# Editing a nanobody against a Eubacterium protein phosphatase 2C

A lone arginine marks the strand side of this site on protein phosphatase 2C from Eubacterium, while the helical side mixes lysines with hydrophobic residues.

Target sequence: MDSVKITYDSITDIGKRKNNEDRLLCIHKERDKGTFAVFAVADGVGGRPRGENASTIVMNEVKLWAKKMFYQSEEDTIDPLKELQRLIKCANTHVFNYGVKNGIHPGSTLTMLLFYDSAIYLAHVGDSVAYQIENGFSYKISDDHIGYRGKKKGLTSCIGTREKVNVIQTRKLKANLPTVFFIGSDGIFNTLQINRYIEPLMNEKKGVLSEIVKNIRAEGETDNATGIVIKVRKNGQ

Starting nanobody (VHH): QVQLQESGGGLVQPGGSLRLSCAASGTISVINPDGWYRQAPGKERELVASINFDGSTKYAESVEGRFTISRDNVKNTLYLQMNSLKPEDTAMYYCRDDLDDSWGQGTQVTVSS

Predicted structure:
Amino acid sequence: MDSVKITYDSITDIGKRKNNEDRLLCIHKERDKGTFAVFAVADGVGGRPRGENASTIVMNEVKLWAKKMFYQSEEDTIDPLKELQRLIKCANTHVFNYGVKNGIHPGSTLTMLLFYDSAIYLAHVGDSVAYQIENGFSYKISDDHIGYRGKKKGLTSCIGTREKVNVIQTRKLKANLPTVFFIGSDGIFNTLQINRYIEPLMNEKKGVLSEIVKNIRAEGETDNATGIVIKVRKNGQ
Amino acid sequence: QVQLQESGGGLVQPGGSLRLSCAASGTISVINPDGWYRQAPGKERELVASINFDGSTKYAESVEGRFTISRDNVKNTLYLQMNSLKPEDTAMYYCRDDLDDSWGQGTQVTVSS
Repeated sequence: MDSVKITYDSITDIGKRKNNEDRLLCIHKERDKGTFAVFAVADGVGGRPRGENASTIVMNEVKLWAKKMFYQSEEDTIDPLKELQRLIKCANTHVFNYGVKNGIHPGSTLTMLLFYDSAIYLAHVGDSVAYQIENGFSYKISDDHIGYRGKKKGLTSCIGTREKVNVIQTRKLKANLPTVFFIGSDGIFNTLQINRYIEPLMNEKKGVLSEIVKNIRAEGETDNATGIVIKVRKNGQ
Repeated sequence: QVQLQESGGGLVQPGGSLRLSCAASGTISVINPDGWYRQAPGKERELVASINFDGSTKYAESVEGRFTISRDNVKNTLYLQMNSLKPEDTAMYYCRDDLDDSWGQGTQVTVSS
């Protein structure tokens, strides 16, 4: 993918919870080799009472990793898919060790987009969601790491609750520009009818994220709700 | 959006010292401030000091030997120790997280007799 122009917006809303256990990160820089960008959402889960500590640890690891990736020599050969796997495994170790030291089992999801050397990559663990919107259609590009035991919904993969992450989704994405990515915690997507928002998301309508949050609250969503929308277009259009 | 908050500015006599601090406010976005900048009235904002992820530092020529940047990774706080202050150091001082292009609101340093 050649030179691109990126615009983005983000939102986080605590809802009716006492604490916001979601974390977000938006990094957008230009390099000689092209755009470097990281967009990530982490949703703190389980391990009462410390979900926000796990999502903070995960996002801290993502940001330190991003600094390393951005400031590395352009002469180095880097495989972004392998580096994303390493990042998540390292974040898992840090959250797991935190949990062991404190006698708890906190965890976090992570859904992340990386723009690196003219390509776009997804890294994903958990039940947050990523959509790609292109040519009037929405495509869910994240796998749901969710299972059921009776009535109870639970994560089948999570960062930090076990010594090893069960499943890590990493993938190089294809995009015909212009394209929009919409990533967020399950508070955004539990009640969202994505098809209602295709056109305003594609057109970068001001306040679309605030409107989404308003509408999901009217539908009864009470959880922390965090989302990032990213529009990607050819540079110089 | 990232929020950074500077503190420690004030009025000081020439030859005096001040220590600036920069901390992230809020809990949602991860913030790692790594640079101090300043802007005097009628001038462009300029880099004063930066500290890289590996601990290496960089200083403007006009402050080298007098200012020291440091970071407390546990507190996630950036510091600027300013010694041997001169009237030319009078400016609004800002901290920045370079990677996410986030700026603080600034703290005023005034060096005056």

All structures here are computed, and each outcome is judged from the modelled interface rather than measured. Numbering is sequential along each chain, not an antibody scheme. Each variant is built on and compared with the reference, the best design so far.

## V30->M + I31->W

Binder V30 and I31 lie in CDR1 and have no assignable contacts, because the starting design cannot be placed reliably on the target. The variant is a poorer predicted binder. Its placement is also uncertain, so contacts cannot explain why.

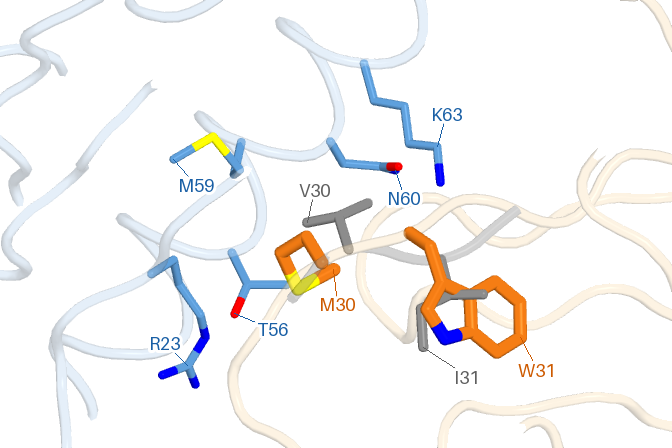
V30->M + I31->W near target R23, M59 and K63, with old side chains gray, new ones orange and target residues blue. Dashes in these pictures mark polar contacts in a single prediction; some don't hold up in repeat predictions, and the text doesn't count them.

## I28->V + N32->L

These CDR1 positions also begin without trustworthy contacts. The pair gives a far better predicted binder and becomes the reference. V28 nestles against target T12, N20, R23 and L24, with a backbone-to-backbone hydrogen bond to L24, while L32 meets target K63 and L64. Nonpolar contact with both strand and helix may settle the loop, though neither edit can be credited alone.

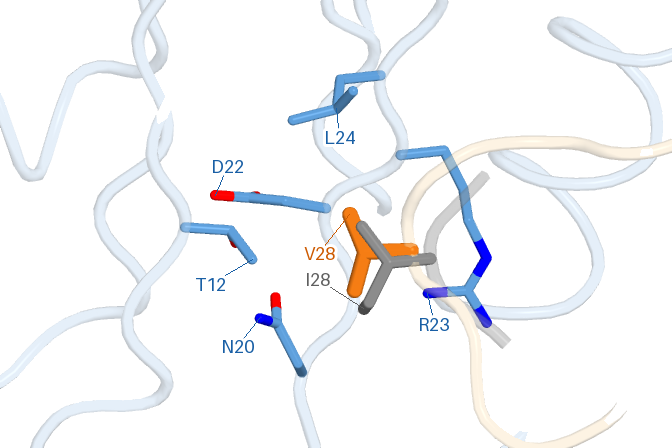
I28->V beside target T12, N20, R23 and L24.

## F53->L

In CDR2, F53 rests against target K67 and K68. Leucine here makes a far poorer predicted binder. It touches target L64 instead, and binder L99 loses its packing against target K29. A broad ring probably covers the lysines' hydrocarbon stems better than leucine can, and F53 stays.

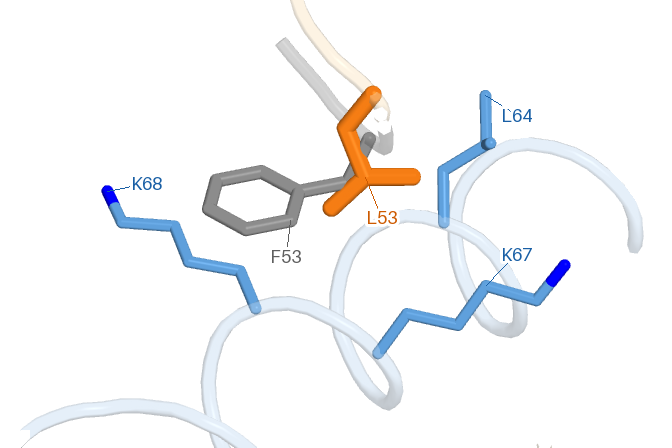
F53->L with target L64, K67 and K68.

## S29->Y

S29 in CDR1 only grazes target L24. This variant is a better predicted binder, and the edit is carried forward. Y29 lies along target L24, L25 and C26 and hydrogen-bonds to the C26 backbone. Covering more strand surface seems to outweigh a lost salt bridge between binder D100 and target K63.

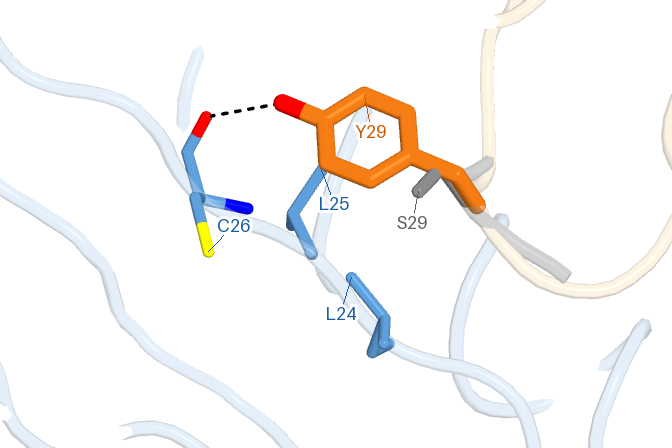
S29->Y alongside target L24, L25 and C26.

## D97->E + L99->E

In CDR3, D97 forms salt bridges with target K63 and K67. L99 sits among target I27, K29, A66, K67 and F70, its backbone hydrogen-bonded to K29. The result is a poorer predicted binder.

E97 keeps only the K63 bridge, and E99 pairs with target K29 but leaves I27, A66 and F70. Elsewhere, binder Y29 trades target L25 and C26 for a hydrogen bond to S10, and binder D100 regains target K63. Lost hydrophobic contact is a plausible cost, but so is the lost K67 bridge.

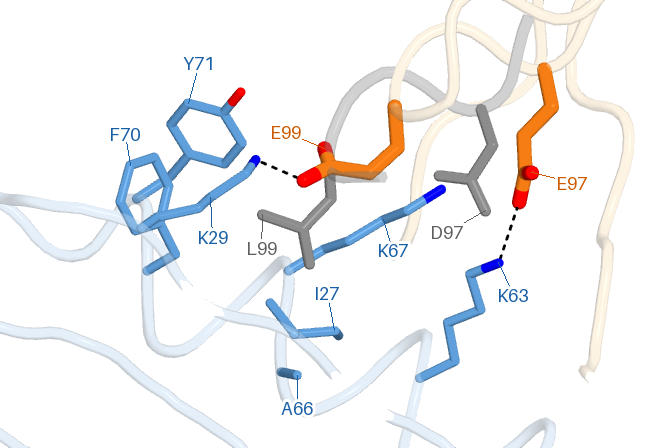
D97->E + L99->E among target I27, K29, K63, K67 and F70.

## V30->L

Binder V30 touches target R23 and M59, and its backbone hydrogen-bonds to L24 and K63. With leucine, the design is a poorer predicted binder. L30 keeps the L24 bond and contacts target L25, M59, N60 and K63, but gives up R23 and the K63 hydrogen bond. Binder Y29 also loses target L25 and its bond to C26. The extra bulk may displace the loop.

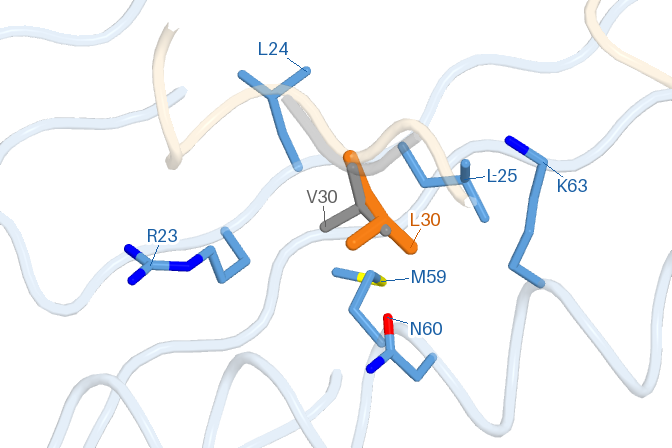
V30->L amid target R23, L24, L25, M59, N60 and K63.

## V28->I + L99->F

Binder V28 contacts target T12, N20, R23 and L24, while L99 occupies the patch around target I27 and F70. Enlarging both yields a poorer predicted binder. I28 loses packing with L24, and F99 adds target Y71. Binder Y29 again shifts to target S10, and the D100 bridge returns. Either position may have a size limit, but the effects cannot be separated.

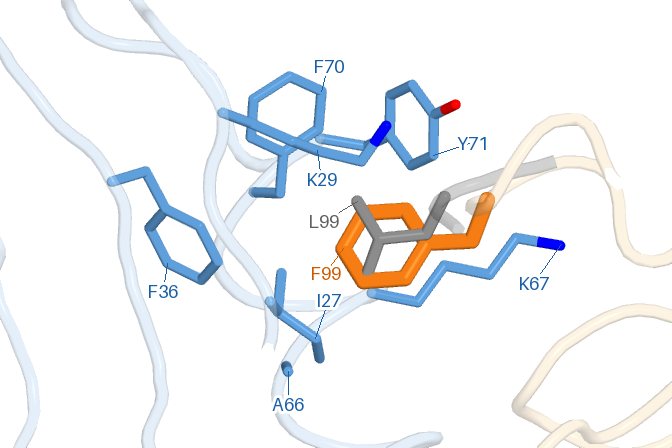
L99->F with target I27, K29, F70 and Y71.

## T27->D

T27 in CDR1 hydrogen-bonds to target R23 through its backbone. Predicted binding is about the same, so the reference stands. D27 adds packing and a salt bridge with R23, accompanied by the same Y29 shift and restored D100 bridge. The new charge pair may only repay the cost of shedding water.

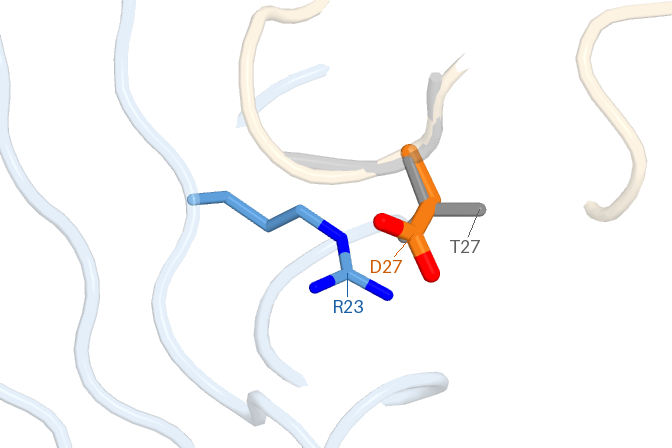
T27->D next to target R23.

## V28->P + F53->Y

Binder V28 sits against target T12, N20, R23 and L24, and F53 against target K67 and K68. The variant comes out level as a predicted binder and is not adopted. P28 loses L24 packing but retains the backbone bond, Y53 adds target L64, and binder D100 regains target K63. Both edits may be tolerated, or their effects may cancel.

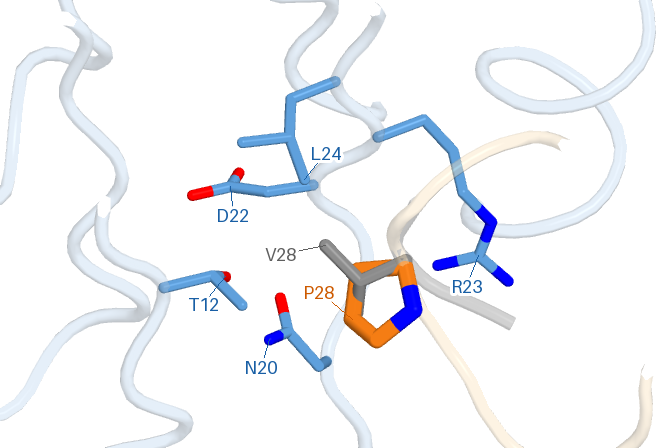
V28->P near target T12, N20, R23 and L24.

## L99->I

Binder L99 contacts target I27, K29, A66, K67 and F70. Its isomer gives a better predicted binder, which becomes the reference. I99 retains all but A66, along with the backbone bond to K29. Binder Y29 moves from target L25 and C26 to S10, D100 bridges to target K63, and framework R71 comes close to the like-charged target K67.

The Y29 and D100 changes also appear in poorer variants, so the contacts do not readily explain the gain. Isoleucine's branching may simply fit this patch better.

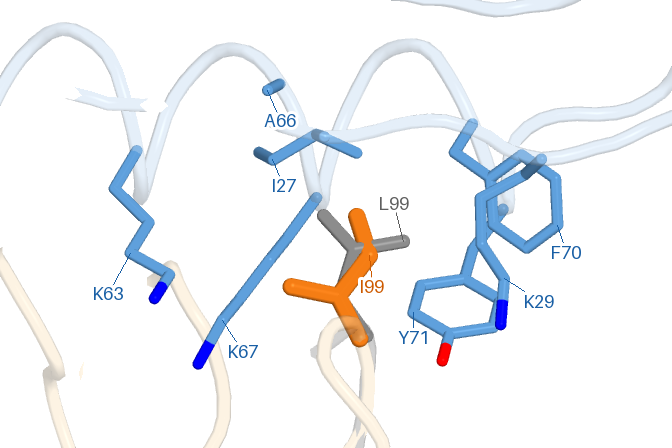
L99->I among target I27, K29, A66, K67 and F70.

## V28->Y

Binder V28 still meets target T12, N20, R23 and L24. A poorer predicted binder results from this edit. Y28 keeps the backbone bond to L24 but no longer packs against it, and binder T27 loses its hydrogen bond to target R23. The ring is probably too bulky here.

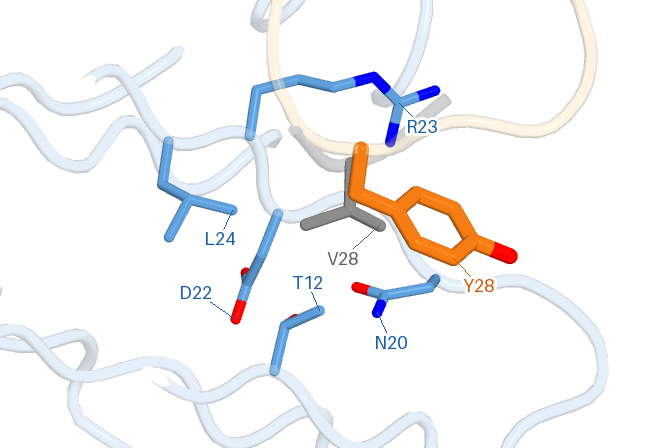
V28->Y beside target T12, N20, R23 and L24.

## F53->Y

In the current reference, F53 covers target L64, K67 and K68. Adding a hydroxyl leaves predicted binding essentially unchanged, and phenylalanine is retained. Y53 loses L64 but holds both lysines, suggesting that the ring against them is what matters.

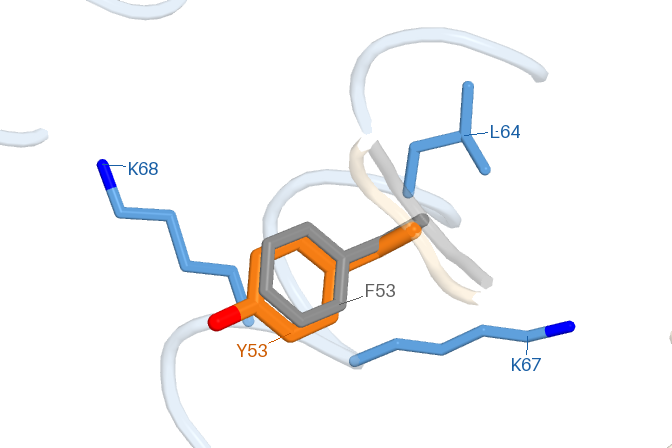
F53->Y with target L64, K67 and K68.

## T27->W + V28->Y

Binder T27 makes its backbone bond to target R23, and V28 lies against target T12, N20, R23 and L24. Together these edits make a far poorer predicted binder. Both backbone bonds survive, but Y28 packs only against T12 and N20, and binder F53 loses target L64. The drop exceeds that of V28->Y alone, so tryptophan may add to the crowding.

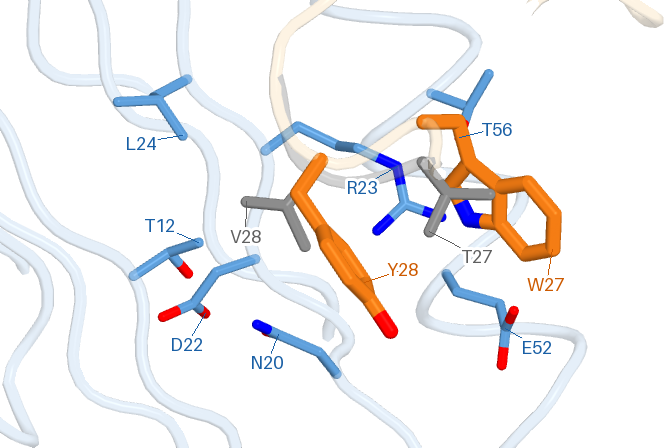
T27->W + V28->Y near target T12, N20, R23 and L24.

## T27->D + D101->E

Binder T27 offers target R23 only a backbone bond, and D101 in CDR3 has no lasting target contact. The variant is a comparable predicted binder, leaving the reference in place. D27 packs and pairs with R23, while E101 forms a salt bridge with target K29. Competition from water may make these bridges worth little.

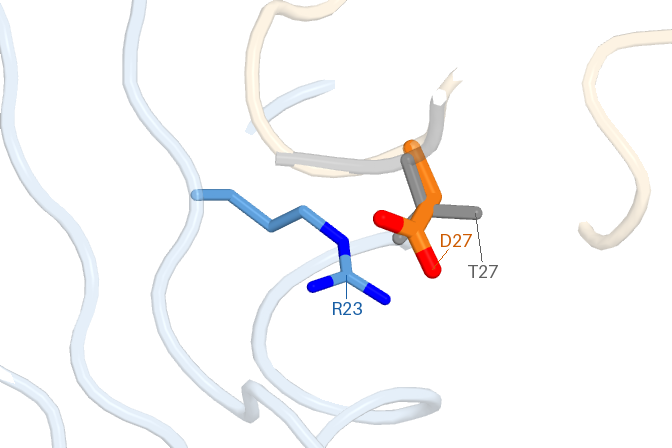
T27->D beside target R23.

## K58->N + D101->E

Neither K58 in CDR2 nor D101 engages the target consistently. This is neither a better nor a poorer predicted binder, and the edits are not kept. N58 makes no stable contact, and E101 again reaches target K29, apparently with little net benefit.

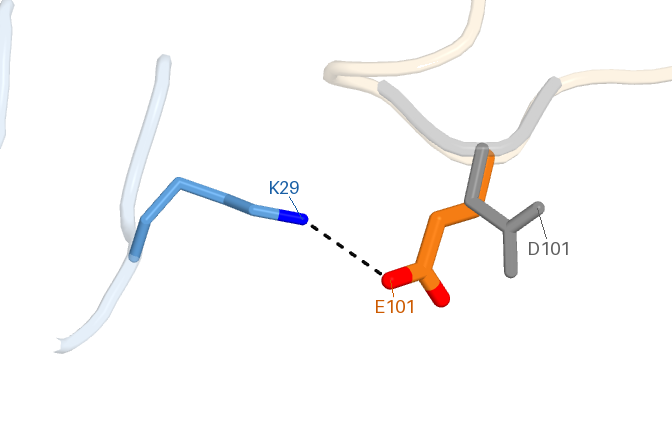
D101->E with target K29.

## The final design and what the target favors

The best design carries I28->V + S29->Y + N32->L + L99->I. It is a far better predicted binder than the start and has a confidently modelled interface.

Final sequence: QVQLQESGGGLVQPGGSLRLSCAASGTVYVILPDGWYRQAPGKERELVASINFDGSTKYAESVEGRFTISRDNVKNTLYLQMNSLKPEDTAMYYCRDDIDDSWGQGTQVTVSS

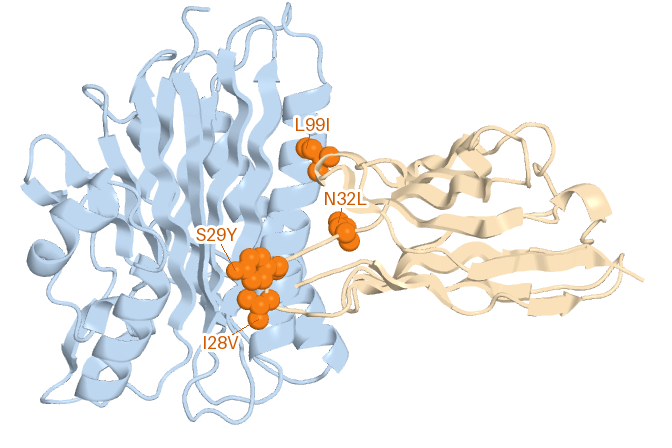
The final complex, with the target pale blue, the binder pale orange and side chains that differ from the start as orange spheres.

The predictions favor a CDR1 whose backbone hydrogen-bonds to target R23 and L24. That loop does best with compact side chains such as valine at binder positions 28 and 30, tyrosine at 29 over the strands, and leucine at 32 against target L64, though that leucine is never tested alone. Binder position 53 prefers an aromatic ring against target K67 and K68, and position 99 prefers isoleucine in the hydrophobic patch at target I27 and F70.

Binder D34, D97 and D100 complement target K63 and K67, although their individual contributions are not isolated. Additional salt bridges to target R23 or K29 bring no clear predicted gain. The models argue against bulk at binder positions 28 and 30, against removing the ring at 53, and against putting glutamate at 97 and 99 together.